# A nanobody against a myxobacterial DUF503 protein

The starting design is a nanobody that sits across a strand and a neighbouring helix of its target, a DUF503 domain-containing protein from a Myxococcales bacterium. All structures and changes in binding described here come from computation, not experiment.

Target: MFVGVCRVDLGLHDNFSLKGKRSVVKRLIHRCRNRFNLAMNEVADNDNLTHAVIGFSVVGNDRAFVNSCINKIVDFIEIEAEGTLEHFTFEIENY

Starting nanobody: DVQLVESGGGLVNPGGSLRLSCAASGRISSTYDVGWFRQAPGKEREFVVAIFPSGLTADAVSLEGRFTISRDNAKNTVYLQINSLRPEDTAVYYCASIERESGRIGLYEGDFDYWGQGTLVTVSS

Numbering runs sequentially along each chain, not by an antibody convention. The binder's CDR2 pairs with the target strand: Thr57, Asp59 and framework Val61 make backbone hydrogen bonds to target Glu86, Phe88 and Phe90. Binder Phe47, Phe52, Leu56, Ala58 and Leu107 gather around those two target phenylalanines. Against the helix, binder Ile105 rests on Val74 and Asp75, while Arg100 forms salt bridges with Asp75 and Glu78.

Each candidate makes replacements in the running best, initially this design, and is compared with it.

## Leu56Met + Ala58Met + Ile105His + Leu107Tyr

Binder Leu56 lies along target Leu85 to Phe88, Ala58 against Phe88, Ile105 on the helix, and Leu107 against Asn71, Phe88 and Phe90. The combination is predicted to diminish binding sharply. No reliable pose emerges. Several larger side chains may overcrowd the interface, but none can be singled out.

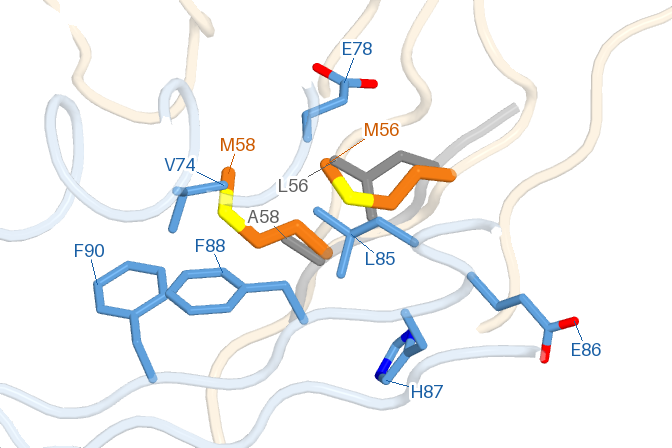
Leu56Met + Ala58Met near target Leu85 to Phe88, with old side chains gray, new ones orange and target residues blue. Here and below, any dashes link polar atoms that lie close in one sampled model; the description keeps to bonds found in a majority of the models.

## Ser54Gln + Asp59Gly

Binder Ser54 hydrogen-bonds to target Glu78, and Asp59 to His87. Predicted binding is essentially unchanged. Both bonds go, but Gly59 keeps the backbone pairing with target Phe88 and Phe90, suggesting that the main chain matters most here.

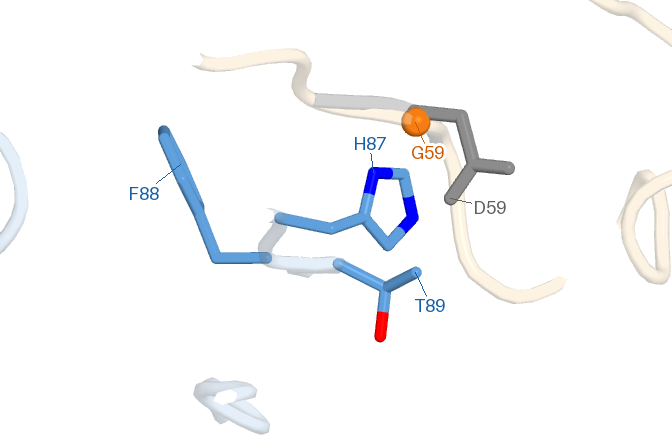
Asp59Gly beside target His87, Phe88 and Thr89.

## Ser29Leu + Tyr108Asp

Binder Ser29, in CDR1, has no lasting target contact, and Tyr108 only brushes target Asn67. This candidate is predicted to bind more tightly and becomes the running best. Neither new residue gains a contact, although binder Ile105 now packs against target Asn71. The contacts do not reveal which replacement helps.

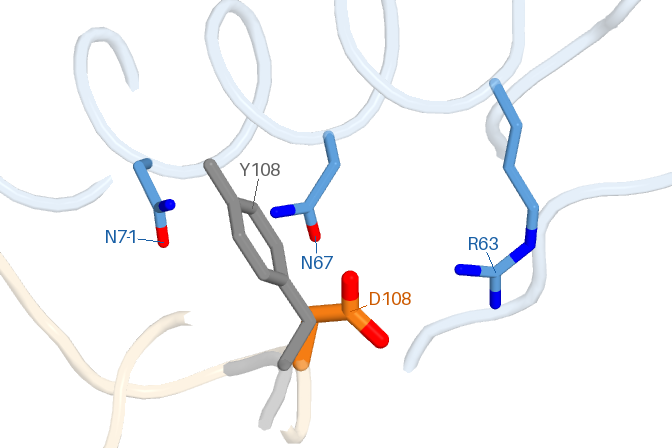
Tyr108Asp near target Arg63, Asn67 and Asn71.

## Leu107Thr

Binder Leu107 rests on target Phe88 and Phe90, next to the helix. The replacement is predicted to boost binding greatly and is carried forward. Thr107 still touches both rings and adds hydrogen bonds to target Asn67 and Asn71. Threonine probably suits this boundary because it offers a methyl group to the aromatic side and a hydroxyl to the polar side.

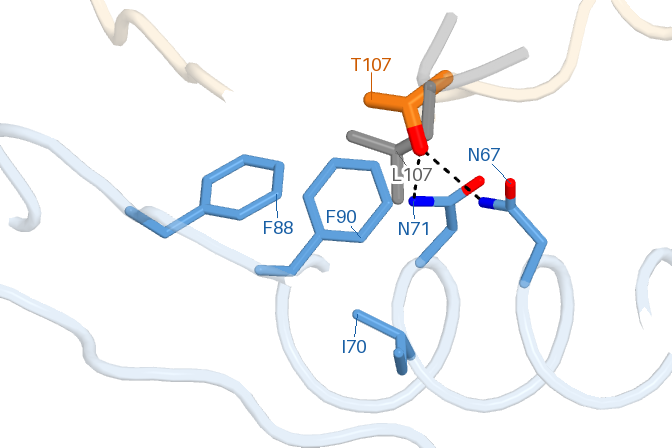
Leu107Thr among target Asn67, Asn71, Phe88 and Phe90.

## Leu56Ile

Binder Leu56 covers target Leu85 to Phe88. The calculation has no real preference, so leucine stays. Ile56 keeps Leu85 and Phe88 and reaches Glu78, while binder Ser54 loses its bond to that glutamate, apparently an even trade.

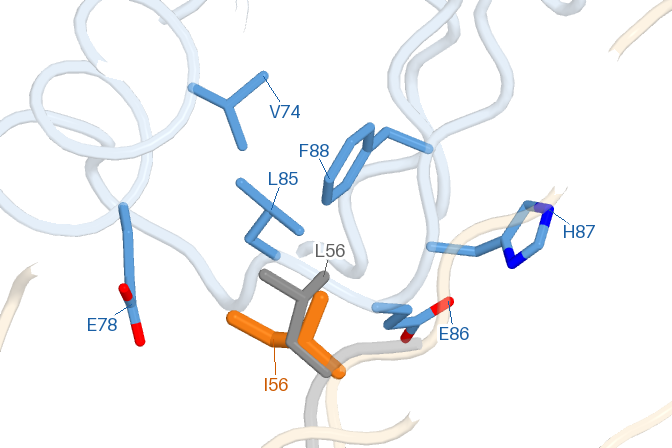
Leu56Ile near target Glu78, Leu85 and Phe88.

## Ile28Leu

Binder Ile28 makes no steady contact with the target. The replacement is expected neither to help nor to hurt, and is not kept. Leu28 likewise stays clear of the interface.

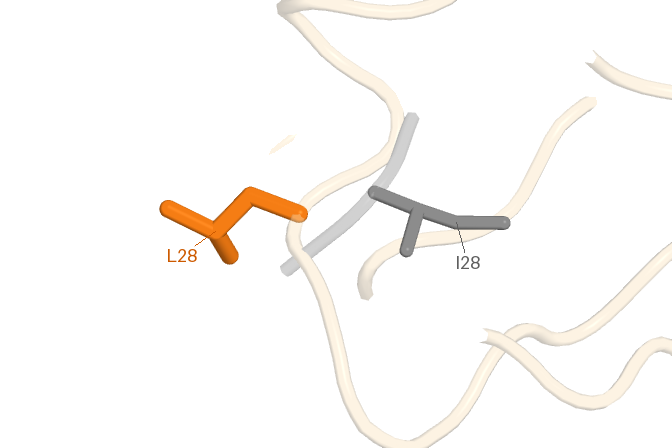
Ile28Leu, with no target residue close enough to draw.

## Leu56Met + Gly106Ser

Binder Leu56 lies on the target strand, and Gly106 grazes Asn71. Predicted binding holds level. Met56 retains Leu85 and Phe88 and reaches Val74, while a backbone bond to Asn71 passes from binder Thr107 to Ile105. Position 56 seems to accept several similarly sized hydrophobic residues.

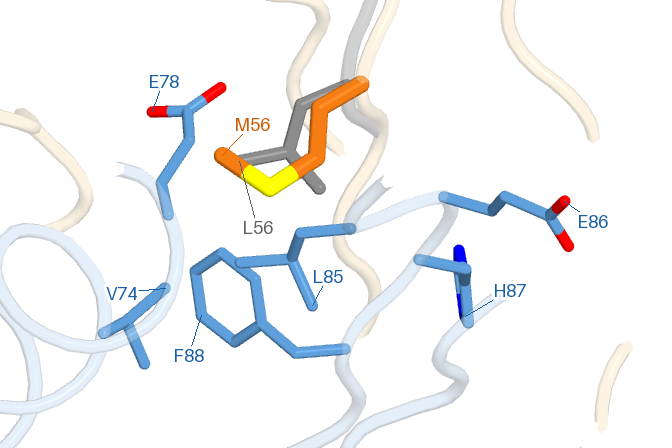
Leu56Met near target Val74, Leu85 and Phe88.

## Leu56Met + Ala58Asn + Arg104Glu + Asp108Asn

Binder Leu56 and Ala58 both contact target Phe88, while Arg104 and Asp108 skim Asp75 and Asn67, respectively. The calculation strongly disfavors this set and finds no dependable pose. Met56 has already been tolerated, so suspicion falls elsewhere: Asn58 might crowd Phe88, or Glu104 might repel Asp75.

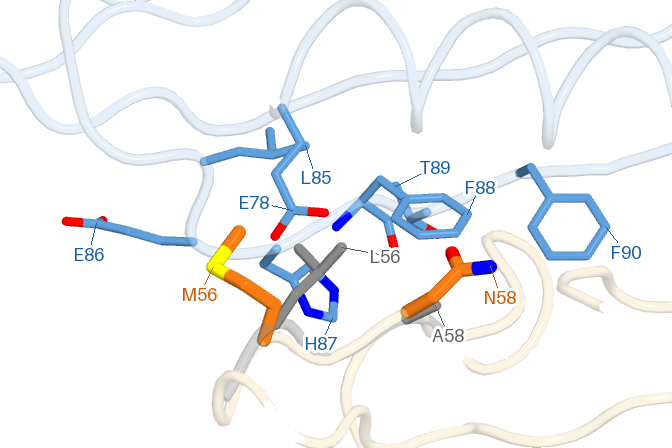
Leu56Met + Ala58Asn laid onto the earlier design's pose, beside target Leu85 to Phe90.

## Arg104Phe

Binder Arg104 makes only glancing contact with target Asp75. The replacement leaves predicted binding about where it was. Phe104 is just as peripheral, so the positive charge appears dispensable.

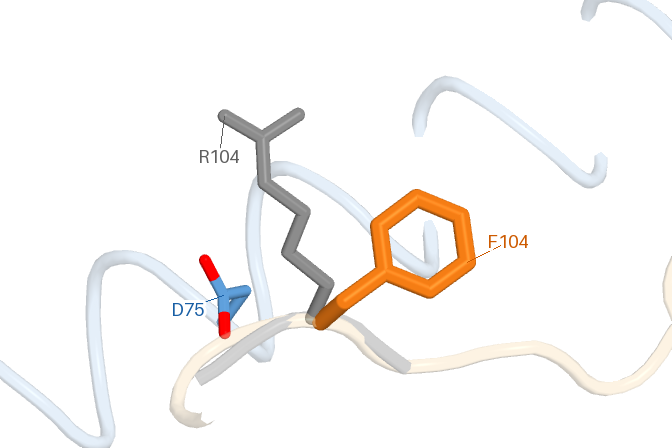
Arg104Phe near target Asp75.

## Gly103Leu + Arg104Trp

Both binder residues sit at the fringe of target Asp75. This candidate is predicted to bind much more weakly. The contacts shift: Leu103 meets target Phe88, Ile105 moves onto Phe90, and Thr107 loses bonds to Asn67 and Asn71. Losing glycine's flexibility or adding so much bulk may displace CDR3.

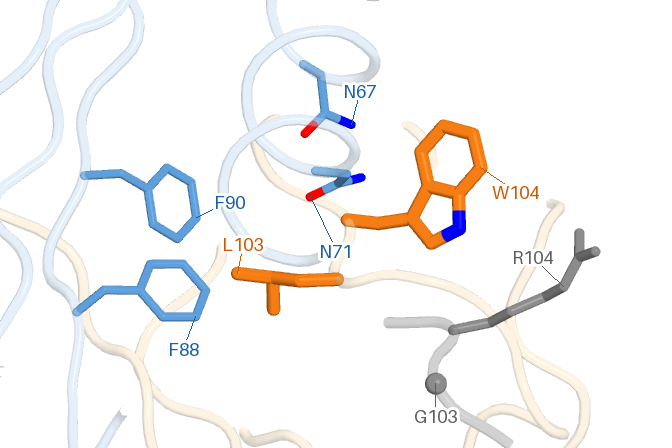
Gly103Leu + Arg104Trp near target Asn67, Asn71, Phe88 and Phe90, with the old binder laid onto the new pose.

## Gly103Ile + Ile105Pro + Thr107Asp + Asp111Tyr

Binder Ile105 packs on the target helix and Thr107 links its asparagines to Phe88 and Phe90, while Gly103 and Asp111 are marginal. The changes are expected to hurt badly. Pro105 and Asp107 hardly reach the target. Proline restricts the loop, and aspartate puts a charge beside aromatic rings, so either could contribute.

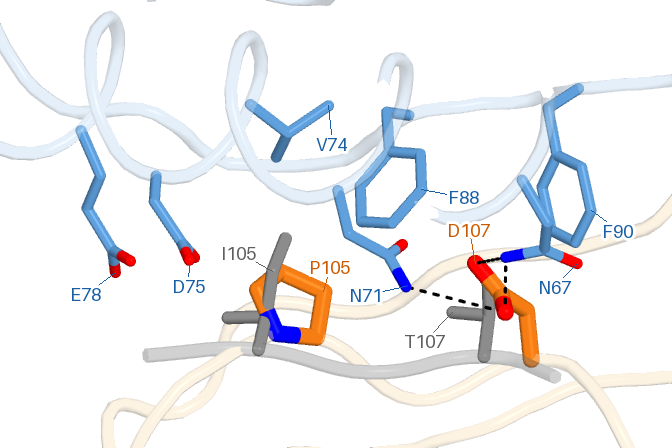
Thr107Asp + Ile105Pro near target Asn67, Asn71, Val74, Phe88 and Phe90.

## Pro53Ala + Leu56Ile + Glu101Arg + Arg104Phe

Binder Leu56 packs on the target strand, Arg104 brushes Asp75, and Pro53 and Glu101 have no steady contacts. The calculation rates this candidate about equal to the running best, which stays. Ile56 packs as it did alone. Binder Ser62 gains a hydrogen bond to target Glu91, while Ser54 loses its bond to Glu78.

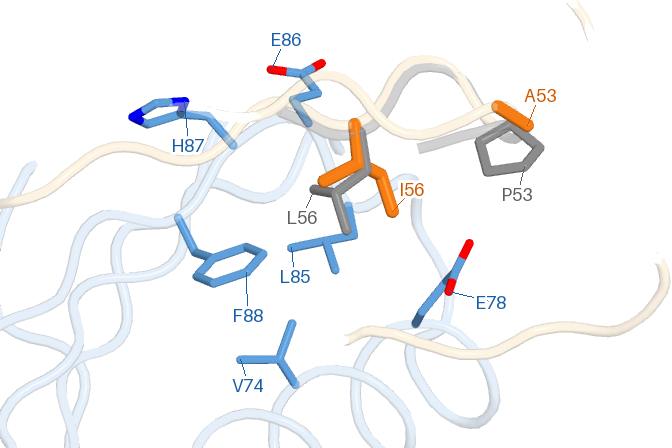
Leu56Ile + Pro53Ala near target Glu78, Leu85 and Phe88.

## Ser54Ala + Thr57Asn + Asp59Ala + Ile105Val

Binder Ser54 bonds to target Glu78, Thr57 to His87, and Asp59 to His87 and Thr89, while Ile105 lies on the helix. Together the replacements are predicted to diminish binding. Asn57 preserves threonine's bonds and Val105 still packs, but Ala54 loses contact and Ala59 keeps only the strand pairing. Binder Glu64 moves onto His87 and Thr89. Similar losses at 54 and 59 were tolerated earlier, so the cause is uncertain.

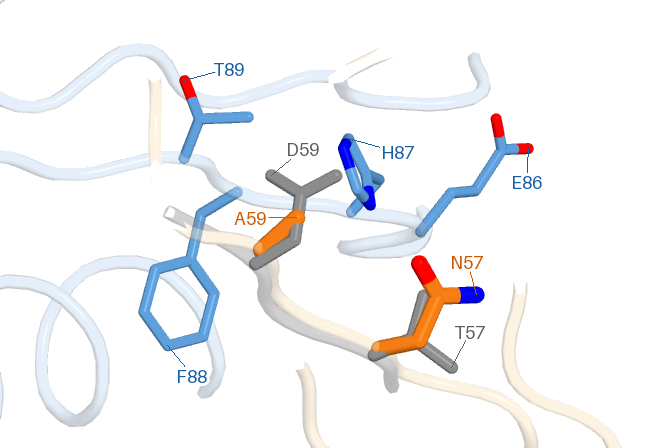
Asp59Ala + Thr57Asn along target Glu86 to Thr89.

## Phe52Leu + Gly55Asp

Binder Phe52 packs against target Phe88, and Gly55 just reaches Glu86. Much weaker binding is predicted. Leu52 no longer holds Phe88, and binder Thr107 loses its backbone bond to Asn71. The missing ring is a plausible cause, though Asp55 also brings negative charge near Glu86.

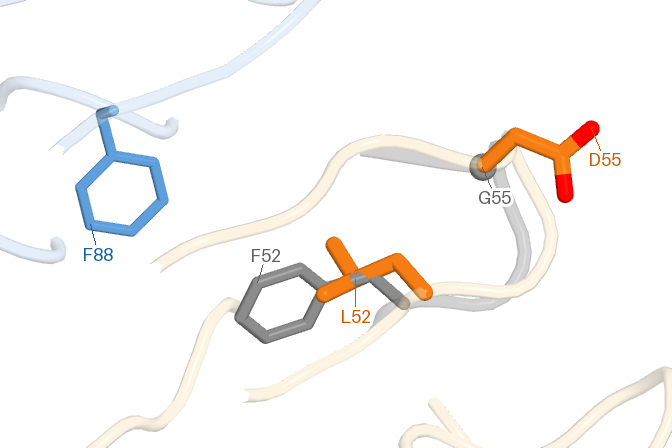
Phe52Leu + Gly55Asp near target Phe88.

## Gly110Ser

Binder Gly110, in CDR3, has no persistent target contact. The calculation is indifferent to this replacement. Ser110 finds no partner on the target either.

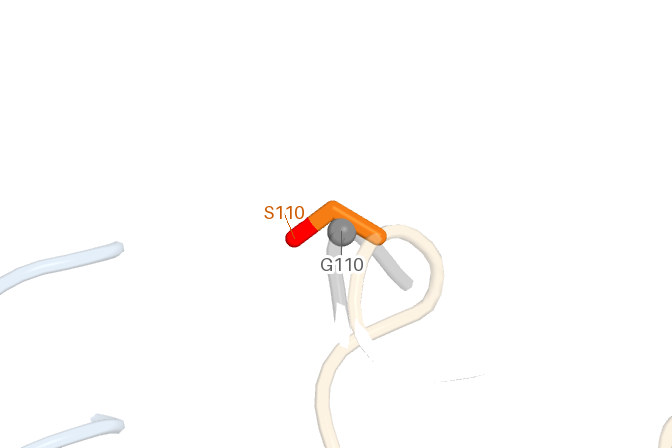
Gly110Ser, with no target residue near enough to show.

## Phe52Leu + Asp108Phe

Binder Phe52 contacts target Phe88, while Asp108 grazes Asn67. The pair is heavily disfavored by the calculation. Phe108 picks up target Ala64, but Leu52 again loses Phe88, and the CDR3 contacts with Asn71 rearrange. The recurrence points toward a need for the ring at 52, without isolating it.

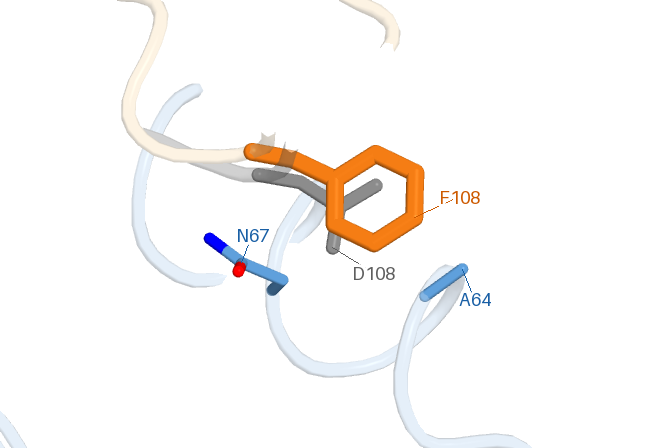
Asp108Phe near target Ala64 and Asn67.

## Ile28Leu + Pro53Ala + Leu56Ile + Ser102Asp

Of these binder residues, only Leu56 steadily touches the target, along Leu85 to Phe88. The set is predicted to boost binding and becomes the running best. Ile56 packs on target Glu78, Leu85 and Phe88, and the Ser62 bond to target Glu91 appears as the Ser54 bond to Glu78 goes. The same changes accompanied an earlier neutral result, so they do not explain the gain. Asp102 is the only previously untried replacement, but it has no steady contact and is not tested alone.

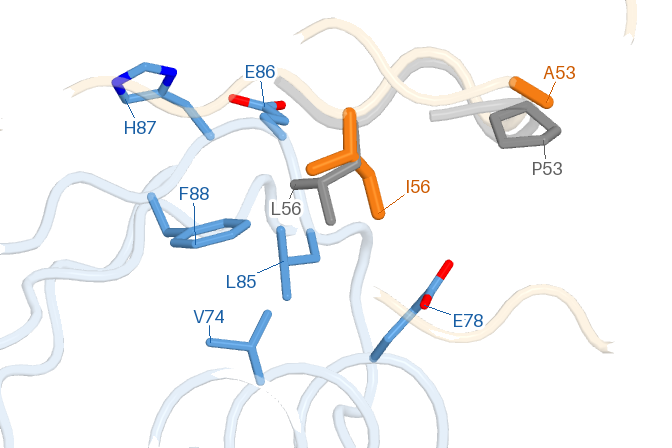
Leu56Ile + Pro53Ala beside target Glu78, Leu85 and Phe88.

## Thr57Tyr + Thr107Ser

Binder Thr57 hydrogen-bonds to target His87, and Thr107 bridges the asparagines and phenylalanines. This pair is expected to hurt. Tyr57 keeps the strand pairing but merely packs on His87. Ser107 keeps its hydrogen bonds but loses Phe88, consistent with a role for threonine's methyl group. Either loss could matter.

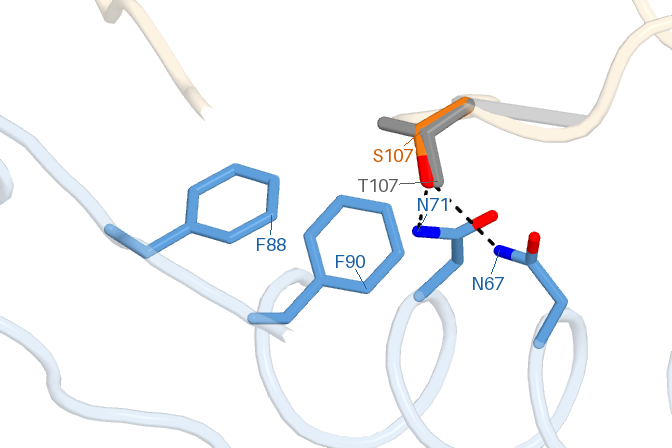
Thr107Ser among target Asn67, Asn71, Phe88 and Phe90.

## Phe52Thr + Asp59Glu + Gly103Tyr + Asp108Gly

Binder Phe52 rests on target Phe88, Asp59 bonds to His87 and Thr89, and Gly103 and Asp108 skirt the helix. The candidate is predicted to bind far more weakly. Thr52 loses Phe88, Glu59 retains only the strand pairing, and binder Val61 and Ser62 give up bonds around target Glu91. The interface seems to loosen in several places at once.

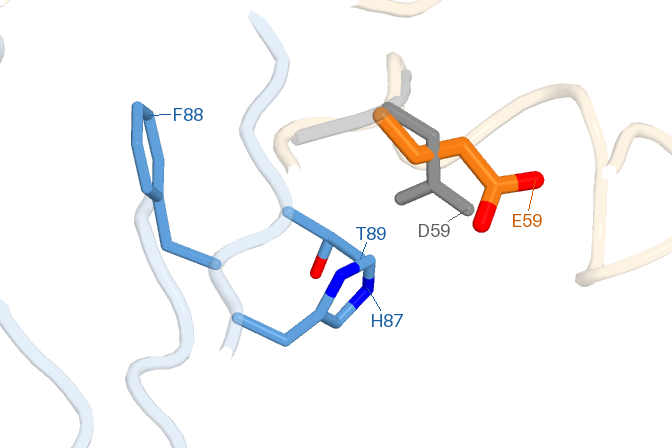
Asp59Glu beside target His87, Phe88 and Thr89.

## What this target wants from a binder

The best design overall carries Ile28Leu + Ser29Leu + Pro53Ala + Leu56Ile + Ser102Asp + Leu107Thr + Tyr108Asp. It has a confidently modelled interface and is predicted to bind far more tightly than the start.

Final nanobody: DVQLVESGGGLVNPGGSLRLSCAASGRLLSTYDVGWFRQAPGKEREFVVAIFASGITADAVSLEGRFTISRDNAKNTVYLQINSLRPEDTAVYYCASIEREDGRIGTDEGDFDYWGQGTLVTVSS

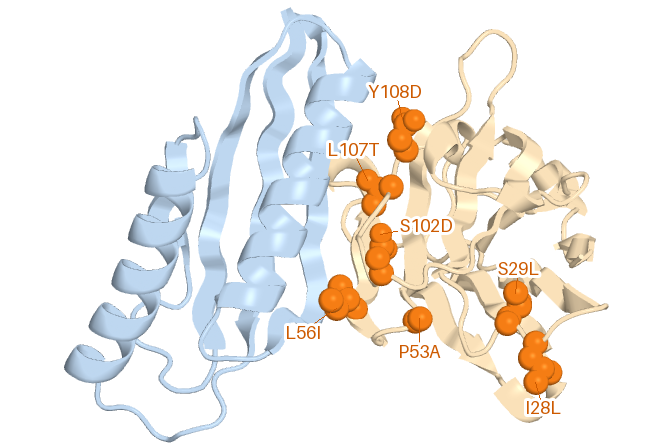
The final complex, with the target pale blue, the binder pale orange and side chains that differ from the start as orange spheres.

The predictions favor a binder that pairs with the target strand through positions 57, 59 and 61 and surrounds target Phe88 and Phe90 with nonpolar groups. That means retaining binder Phe47, Phe52, a small Ala58 and a medium hydrophobic residue at 56. Thr57 and Asp59 also supply hydrogen bonds to target His87, although the side chain at 59 was dispensable in the starting design.

At the helix, the predictions favor an aliphatic residue at binder 105 and, most clearly, threonine at 107, which serves both the target's asparagines and its aromatic patch. They caution against removing the ring at 52, enlarging Ala58 or Gly103, and putting proline at 105 or a charge at 107, though each of these warnings rests on combined replacements.